Fitting a nanobody to the helices of a DUF3618 protein

How does a binder hold a helical surface where small alanines and a few leucines lie among long polar and charged side chains? It must cover the nonpolar patches while leaving the polar groups either a partner or access to water. That is the chemical problem posed by this site on a DUF3618 domain-containing protein from Streptomyces.

Target sequence: MTRKKFKDMQTPEQQHAAQQAHQLREAARSAEAEVQRLTAARRVVREGKAVPDFGPHSDRDRARVDQLQAGARDLRAAADKAERQKPKPKRRWF

Starting nanobody: QVQLQESGGGLVQPGSSLRLSCAASGFPFFDYNMHWVRQAPGKGPEWVSIIIGKSDFKNYATSVKGRFSISRDNPSKTLYLQMNSLRPEDSAVYYCARFDASGSSSSDNDLDFAYRGQGTQVTVSS

The two are predicted to dock like this:
């Protein structure tokens, strides 16, 4: 049973890296959610039928989508790099 | 040449407010997403906030949500962090940072905050 405990424990450096990656990915997801809102299909009527009309629906919204996508990519890249830090394992007694 | 210079730090009591500034030069400031990060003694860097491009879309670390506010003034190339209800655990050197949005990830050499200033010290002590 004792070997299982080291798998479940993290050093402070590992905890910091995991928290940083989590927060960066949450920030990226927030930006991506805004992209989805700006690009979501809306219903328009063409020839008496409701059909989807995919966004972005204005030049301002298009510019915002581009900036949000760039920010999300950077945040996800930063999260991946934070996780690639080699953790210093605790001394093993086993 | 990219330059970032932070200012506005100081020694304050818990519950106080401070406003940090970051003067940017040498790049088209308004085309870049900007960040605040901080580092306390003996700890790794901690991401604090992002402001995304010209849209003022913003996000924050959980530990500072509701207390800190990021903003930017693109004509003056200045980034701000308003810090309210400061706590001792907010004590750190604060850096503004530009992520390398141009794809420098091809190098894998450095951590993702490709450019930062020399920082400004914030100390919250009773």

All structures and binding outcomes here are computational estimates, and none has been measured. Numbering runs sequentially along each chain rather than by an antibody scheme. Residues belong to the nanobody unless marked as the target's, and CDR1, CDR2 and CDR3 are its variable loops. Each trial mutates the template, the best design so far, and is compared with it.

Problem 1. What do F30T and H35M, both in CDR1, do to the starting design?

Solution. The variant ranks higher and becomes the template. Position 30 grazes target Q67 before and after, while methionine gives up the histidine's packing against target L75. These contacts do not explain the gain, and neither mutation can be credited alone.

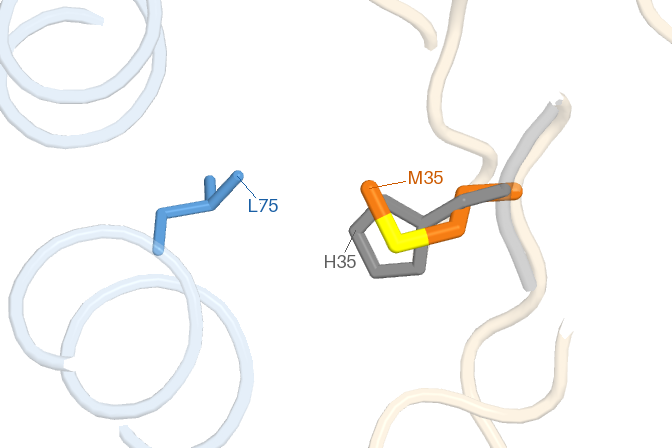
H35M beside target L75, with the old side chain gray, the new one orange and target residues blue. Dashes in these pictures mark polar contacts in a single prediction; a bond that most other predictions lack is treated as absent in the text.

Problem 2. How does I52Y in CDR2 fare?

Solution. Predicted affinity rises, and the mutation is kept. Tyrosine lies against target Q67 and L68, as isoleucine does. Around it, D31 and G53 gain backbone hydrogen bonds to target Q67, and K54 to target R64, although A101 leaves target D74. The ring may seat the loops better for hydrogen bonding.

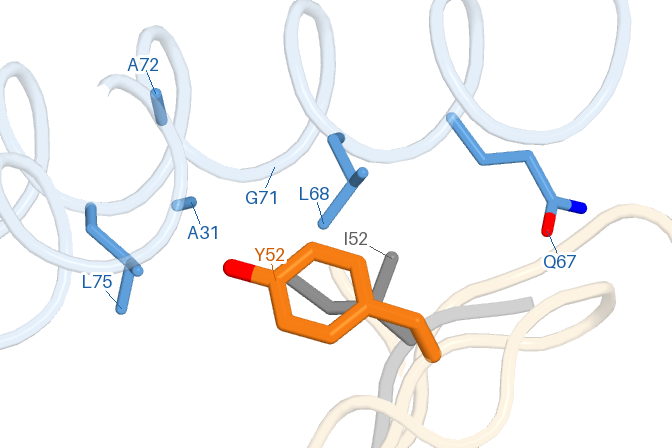
I52Y with target Q67, L68, G71 and L75.

Problem 3. What follows from D31G in CDR1 with F99L and D100Y in CDR3?

Solution. The variant scores far below the template and is dropped. It cannot be placed reliably, so its contacts are unknown. In the template, the D31 backbone bonds to target Q67, F99 rests on target D74 and L75, and D100 has no lasting partner. A looser CDR1 or the missing F99 ring could contribute.

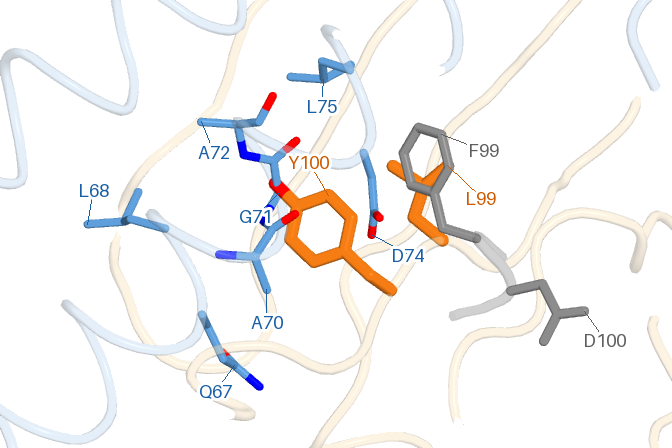
F99L and D100Y laid onto the template's pose, near target Q67, G71, D74 and L75.

Problem 4. What is the effect of G53R in CDR2?

Solution. Predicted affinity falls sharply, so glycine stays. The G53 backbone hydrogen-bonds to target Q67, whereas the arginine variant has no dependable modelled arrangement. Such a close approach probably needs glycine's small size or its freedom to bend.

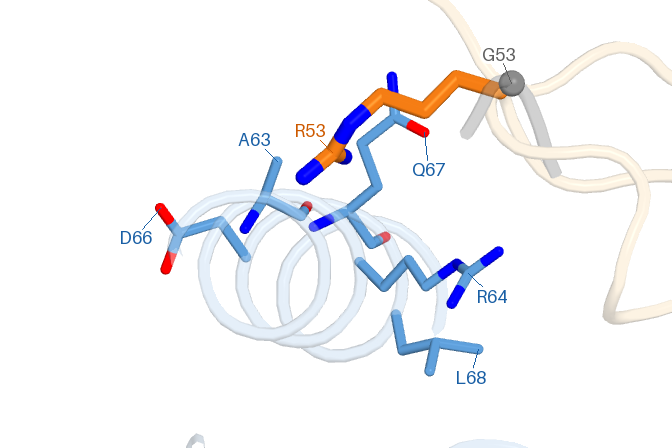
G53R laid onto the template's pose, near target R64, D66, Q67 and L68.

Problem 5. Where does F57W in CDR2, paired with F113W in CDR3, rank?

Solution. It ranks far lower. F57 covers target S30, A31, E34 and L68, but W57 meets target A31, L68 and L75 in a shifted pose. Position 113 loses target W93, and T30, D31 and N33 lose their hydrogen bonds with target Q67. The added bulk seems to displace the binder.

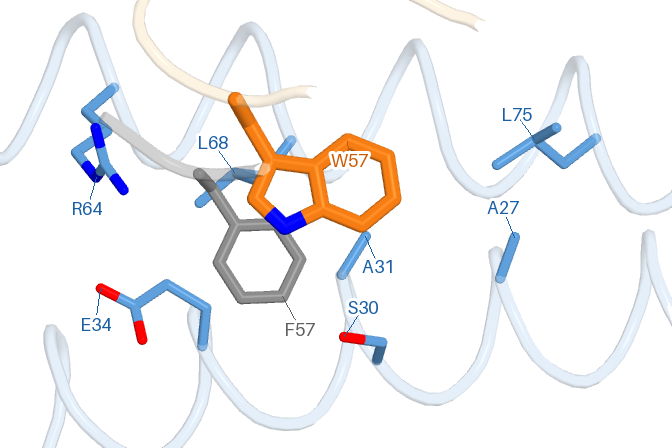
F57W among target S30, A31, E34, L68 and L75.

Problem 6. What if F57W comes with F113N?

Solution. This is a far poorer predicted binder than the template, which keeps both phenylalanines. No trustworthy pose shows what becomes of F57's packing or F113's contact with target W93. Tryptophan at 57 is common to both pairs and so is a suspect, but neither pair isolates it.

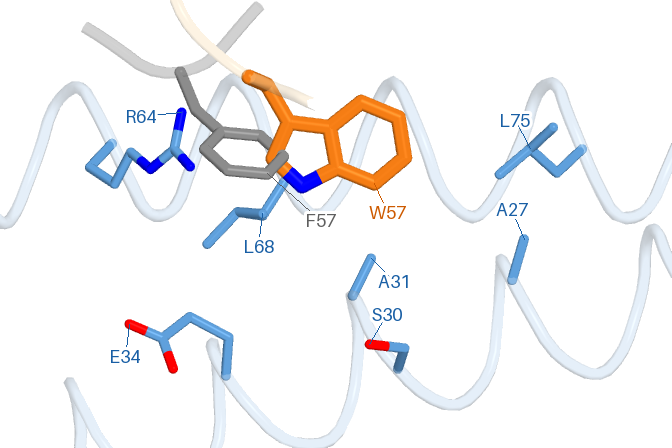
F57W with target A27, S30, A31, E34 and L68.

Problem 7. How do N109W and D112Y in CDR3 compare with the template?

Solution. The pair is computed to be unfavorable and is set aside. N109 has no stable contact, and D112 only brushes target K81, W93 and F94. W109 now reaches target Q20 and A82, while Y112 lies against target A78 and hydrogen-bonds to its backbone. The pose moves, so accommodating the rings may cost more than their contacts return.

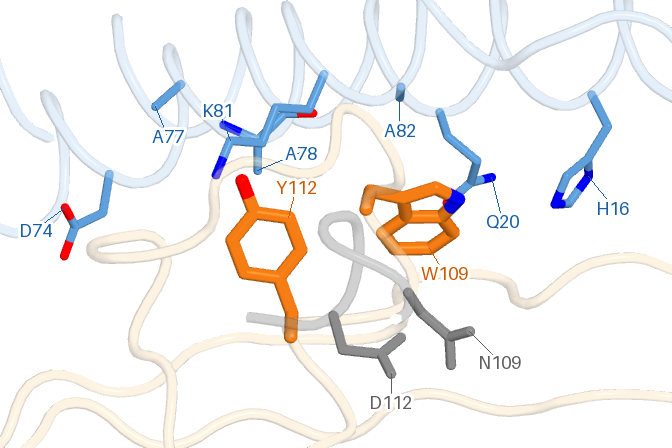
D112Y and N109W near target Q20, A78, K81 and A82, with the old binder laid onto the new pose.

Problem 8. What comes of T30L and M35H in CDR1 with D112G in CDR3?

Solution. The variant scores above the template and replaces it. Position 30 keeps its backbone bond to target Q67, the restored H35 skims target L75, and G112 retains only a light touch on target K81. As the pose shifts, W47 trades target Q23 for L75, Y52 adds target G71, and the P45 backbone switches from target H16 to Q20. Better nonpolar packing may explain the gain, which belongs to the mutations jointly.

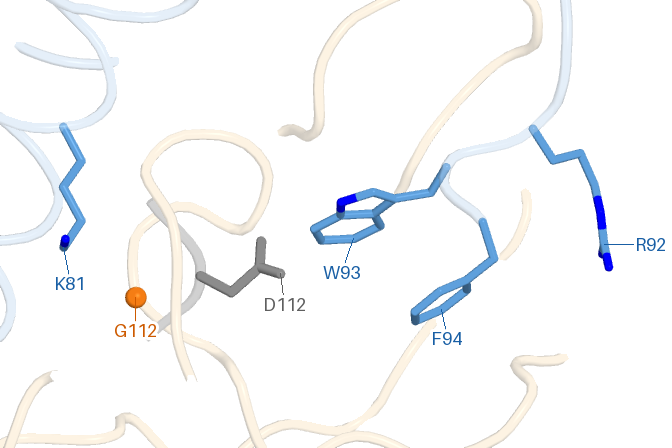
D112G near target K81, R92, W93 and F94.

Problem 9. What does D108S in CDR3 do?

Solution. Predicted affinity hardly changes, and D108 stays. Aspartate forms salt bridges with target K81 and R84 and a backbone bond to target Q85, whereas serine merely grazes that glutamine. The salt bridges may be worth little because water competes for the charges.

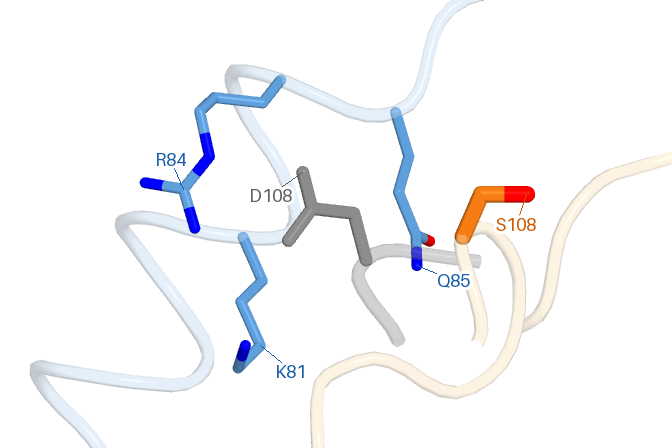
D108S beside target K81, R84 and Q85.

Problem 10. How does Y52Q in CDR2 fare alongside L111W in CDR3?

Solution. The pair ranks far lower and is discarded. Q52 hydrogen-bonds to the backbone of target Q67 but lacks tyrosine's contact with target G71. L111 touches target A82 and Q85, while W111 spreads over target Q20, L24, A82 and W93. Hydrogen bonds from N33 to target Q67 and from K54 to target R64 disappear. Either mutation could be unsettling these loops.

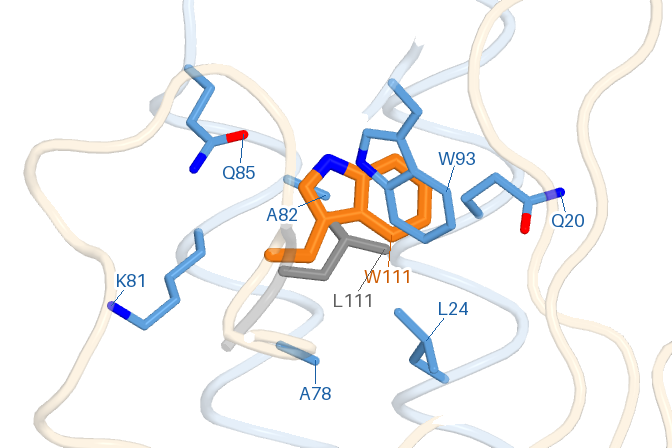
L111W among target Q20, L24, A82, Q85 and W93.

Problem 11. What happens with S55Q in CDR2?

Solution. It scores level with the template and is not adopted. Glutamine keeps serine's contact with target R64, reaches target L68 and hydrogen-bonds to target Q67. The cost of ordering a longer polar side chain may cancel these additions.

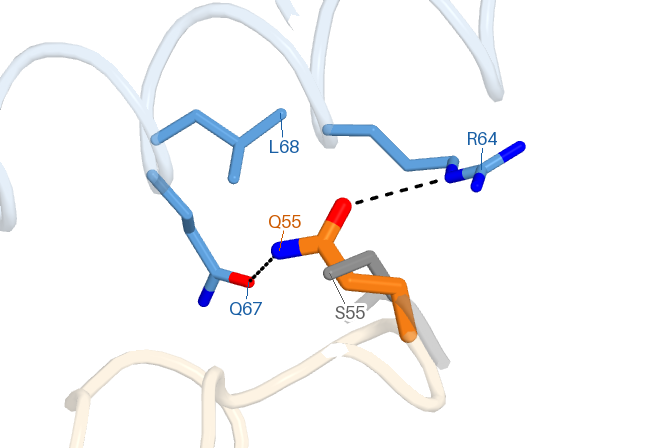
S55Q beside target R64, Q67 and L68.

Problem 12. How does F57W rank on its own?

Solution. It ranks lower, so F57 remains. Both rings contact target S30, A31, E34 and L68, but with tryptophan K54 loses its backbone bond to target R64, and the P45 backbone moves from target Q20 to H16. The larger ring probably fits this spot only by nudging the rest of the binder.

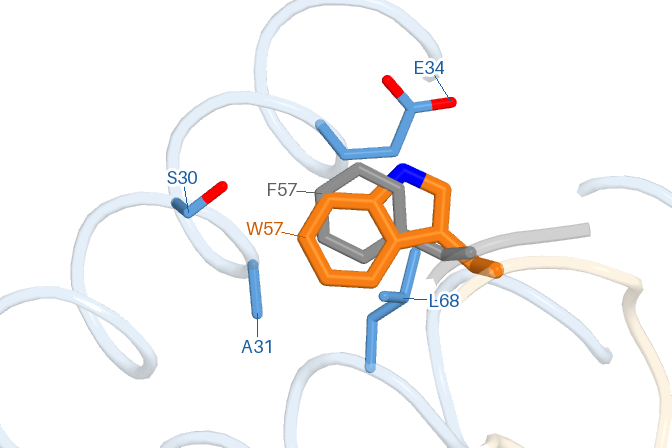
F57W against target S30, A31, E34 and L68.

Problem 13. What do S104G and N109D in CDR3 change?

Solution. The ranking is about the same, and the template stands. Position 104 has no persistent contact in either form. Position 109 bonds to target Q85 through its backbone, which aspartate also supplies.

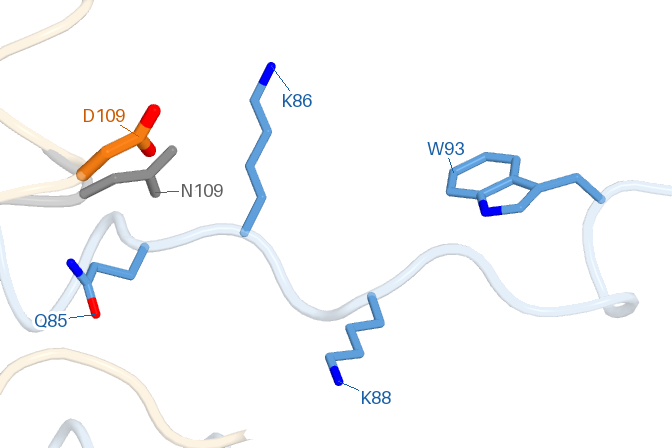
N109D near target Q85, K86, K88 and W93.

Problem 14. What if N109D accompanies Y52I, a return to the starting residue in CDR2?

Solution. The pair is computed to be roughly neutral and is not kept. D109 holds the backbone bond to target Q85, and I52 keeps target Q67 and L68 but not G71. Backbone bonds from D31 to target Q67 and from K54 to target R64 vanish, while D56 gains a possibly compensating salt bridge with that arginine. Tyrosine's earlier advantage appears to depend on its surroundings.

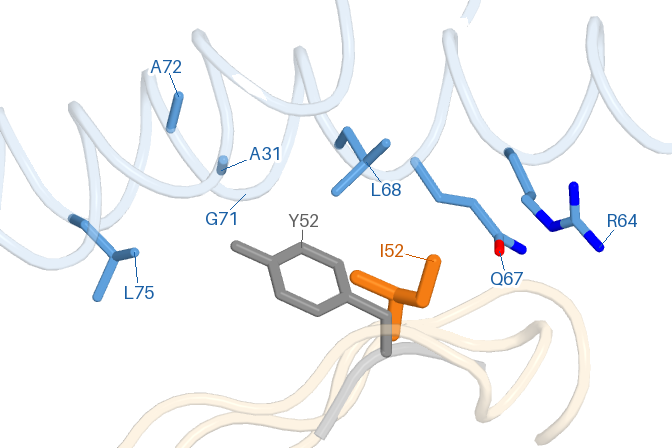
Y52I with target R64, Q67, L68 and G71.

Problem 15. How does the template respond to L30K in CDR1?

Solution. Predicted affinity holds steady, and L30 stays. Both residues bond to target Q67 through the backbone, which probably explains why swapping a nonpolar side chain for a charged one matters so little.

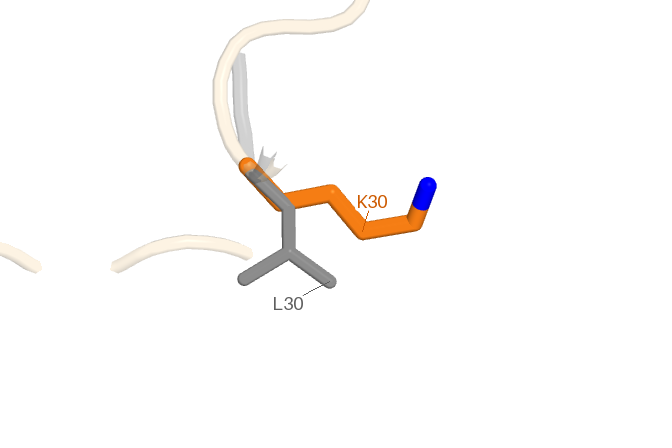
L30K, with no target residue near enough to be drawn.

Problem 16. What results from N33S in CDR1 with A101H and L111Y in CDR3?

Solution. The variant ranks alongside the template, which is retained. Serine loses asparagine's hydrogen bond to the backbone of target Q67. Histidine turns alanine's faint contact with target D74 into packing and a hydrogen bond, and tyrosine adds target Q20 and A78 to leucine's contacts. Gains and losses may offset each other.

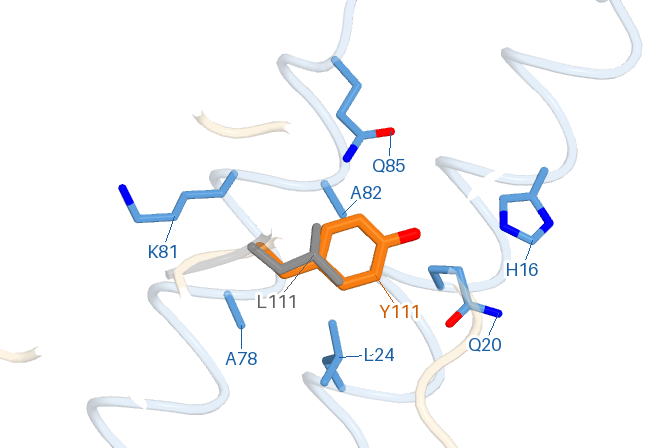
L111Y among target Q20, A78, A82 and Q85.

Problem 17. Where does Y52I in CDR2 rank with both N109D and L111F in CDR3?

Solution. It scores about the same, leaving the template in place. F111 gains target Q20 and A78 but leaves target Q85, which D109 now only brushes. I52 again lacks target G71, and the same D31 and K54 backbone bonds are lost. The wider reach at 111 brings no net predicted benefit in this combination.

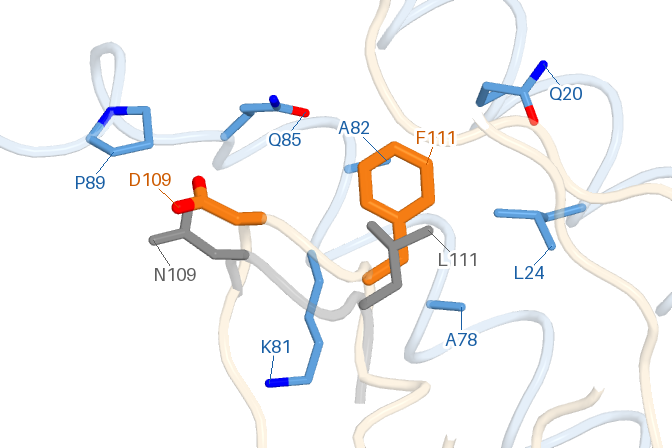
L111F and N109D near target Q20, A78, A82 and Q85.

Problem 18. What is the effect of F57M in CDR2?

Solution. The variant is a comparable predicted binder, and F57 is retained. Methionine covers the same target residues, S30, A31, E34 and L68, though Y52 slips off target G71. A flexible nonpolar chain can apparently stand in for phenylalanine where the bulkier tryptophan fits less well.

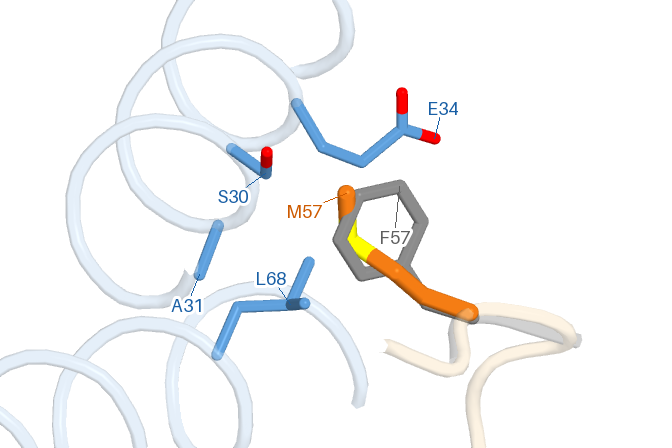
F57M against target S30, A31, E34 and L68.

Problem 19. How does D31F in CDR1 fare with Y52V and N59D in CDR2?

Solution. Predicted affinity falls steeply, and the template is unchanged. The variant's placement is too uncertain to assign contacts. In the template, the D31 backbone bonds to target Q67, Y52 spans target Q67, L68 and G71, and N59 rests on target A27 and hydrogen-bonds to target S30. Added bulk at 31, shorter reach at 52 or a partly buried charge at 59 could each contribute.

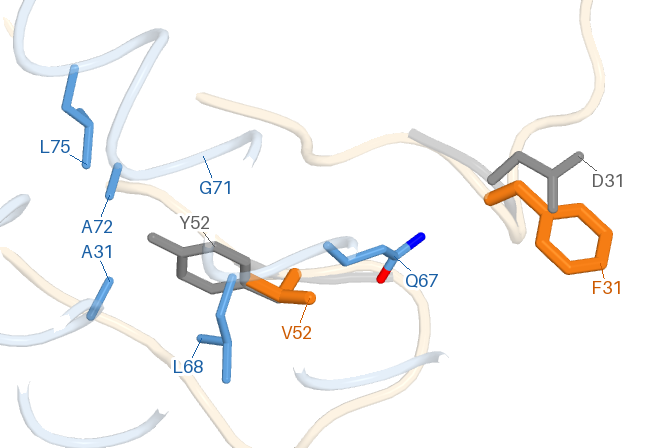
Y52V and D31F laid onto the template's pose, near target Q67, L68, G71 and L75.

The best design of the series is the template from trial 8, which differs from the start by F30L, I52Y and D112G. It ranks far higher than the start, and its interface is predicted with confidence.

Final sequence: QVQLQESGGGLVQPGSSLRLSCAASGFPFLDYNMHWVRQAPGKGPEWVSIIYGKSDFKNYATSVKGRFSISRDNPSKTLYLQMNSLRPEDSAVYYCARFDASGSSSSDNDLGFAYRGQGTQVTVSS

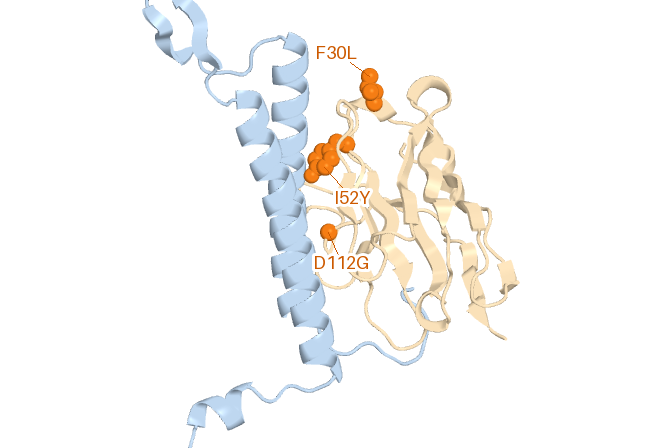
The whole final complex, with the target pale blue, the binder pale orange and the side chains that differ from the start as orange spheres.

The predictions favor a binder that brings its CDR1 and CDR2 backbone close to target Q67. Positions 30, 31, 53 and 54 bond to it through their main chain, and N33 bonds to its backbone. Leucine and lysine serve equally at 30, while glycine is strongly preferred to arginine at 53.

Beside this polar network, they favor nonpolar packing of the proper size. Position 57 takes phenylalanine or methionine against target A31 and L68. Position 52 suits tyrosine, with isoleucine comparable in some backgrounds. Framework W47 covers target L24, A27 and L75, I50 also meets target L75, N59 bonds to target S30, and F99 and F113 rest on target A78. None of these last positions is mutated alone, so keeping them is the cautious choice.

The changes to avoid, on these predictions, are arginine at 53, tryptophan at 57, and the combinations that put tryptophan into CDR3 or replace N59, F99 or F113. The salt bridges at 108 appear dispensable, and extra contacts at 55 bring no computed gain. This target seems to reward side chains that fill the available space while leaving the loops seated against its helices.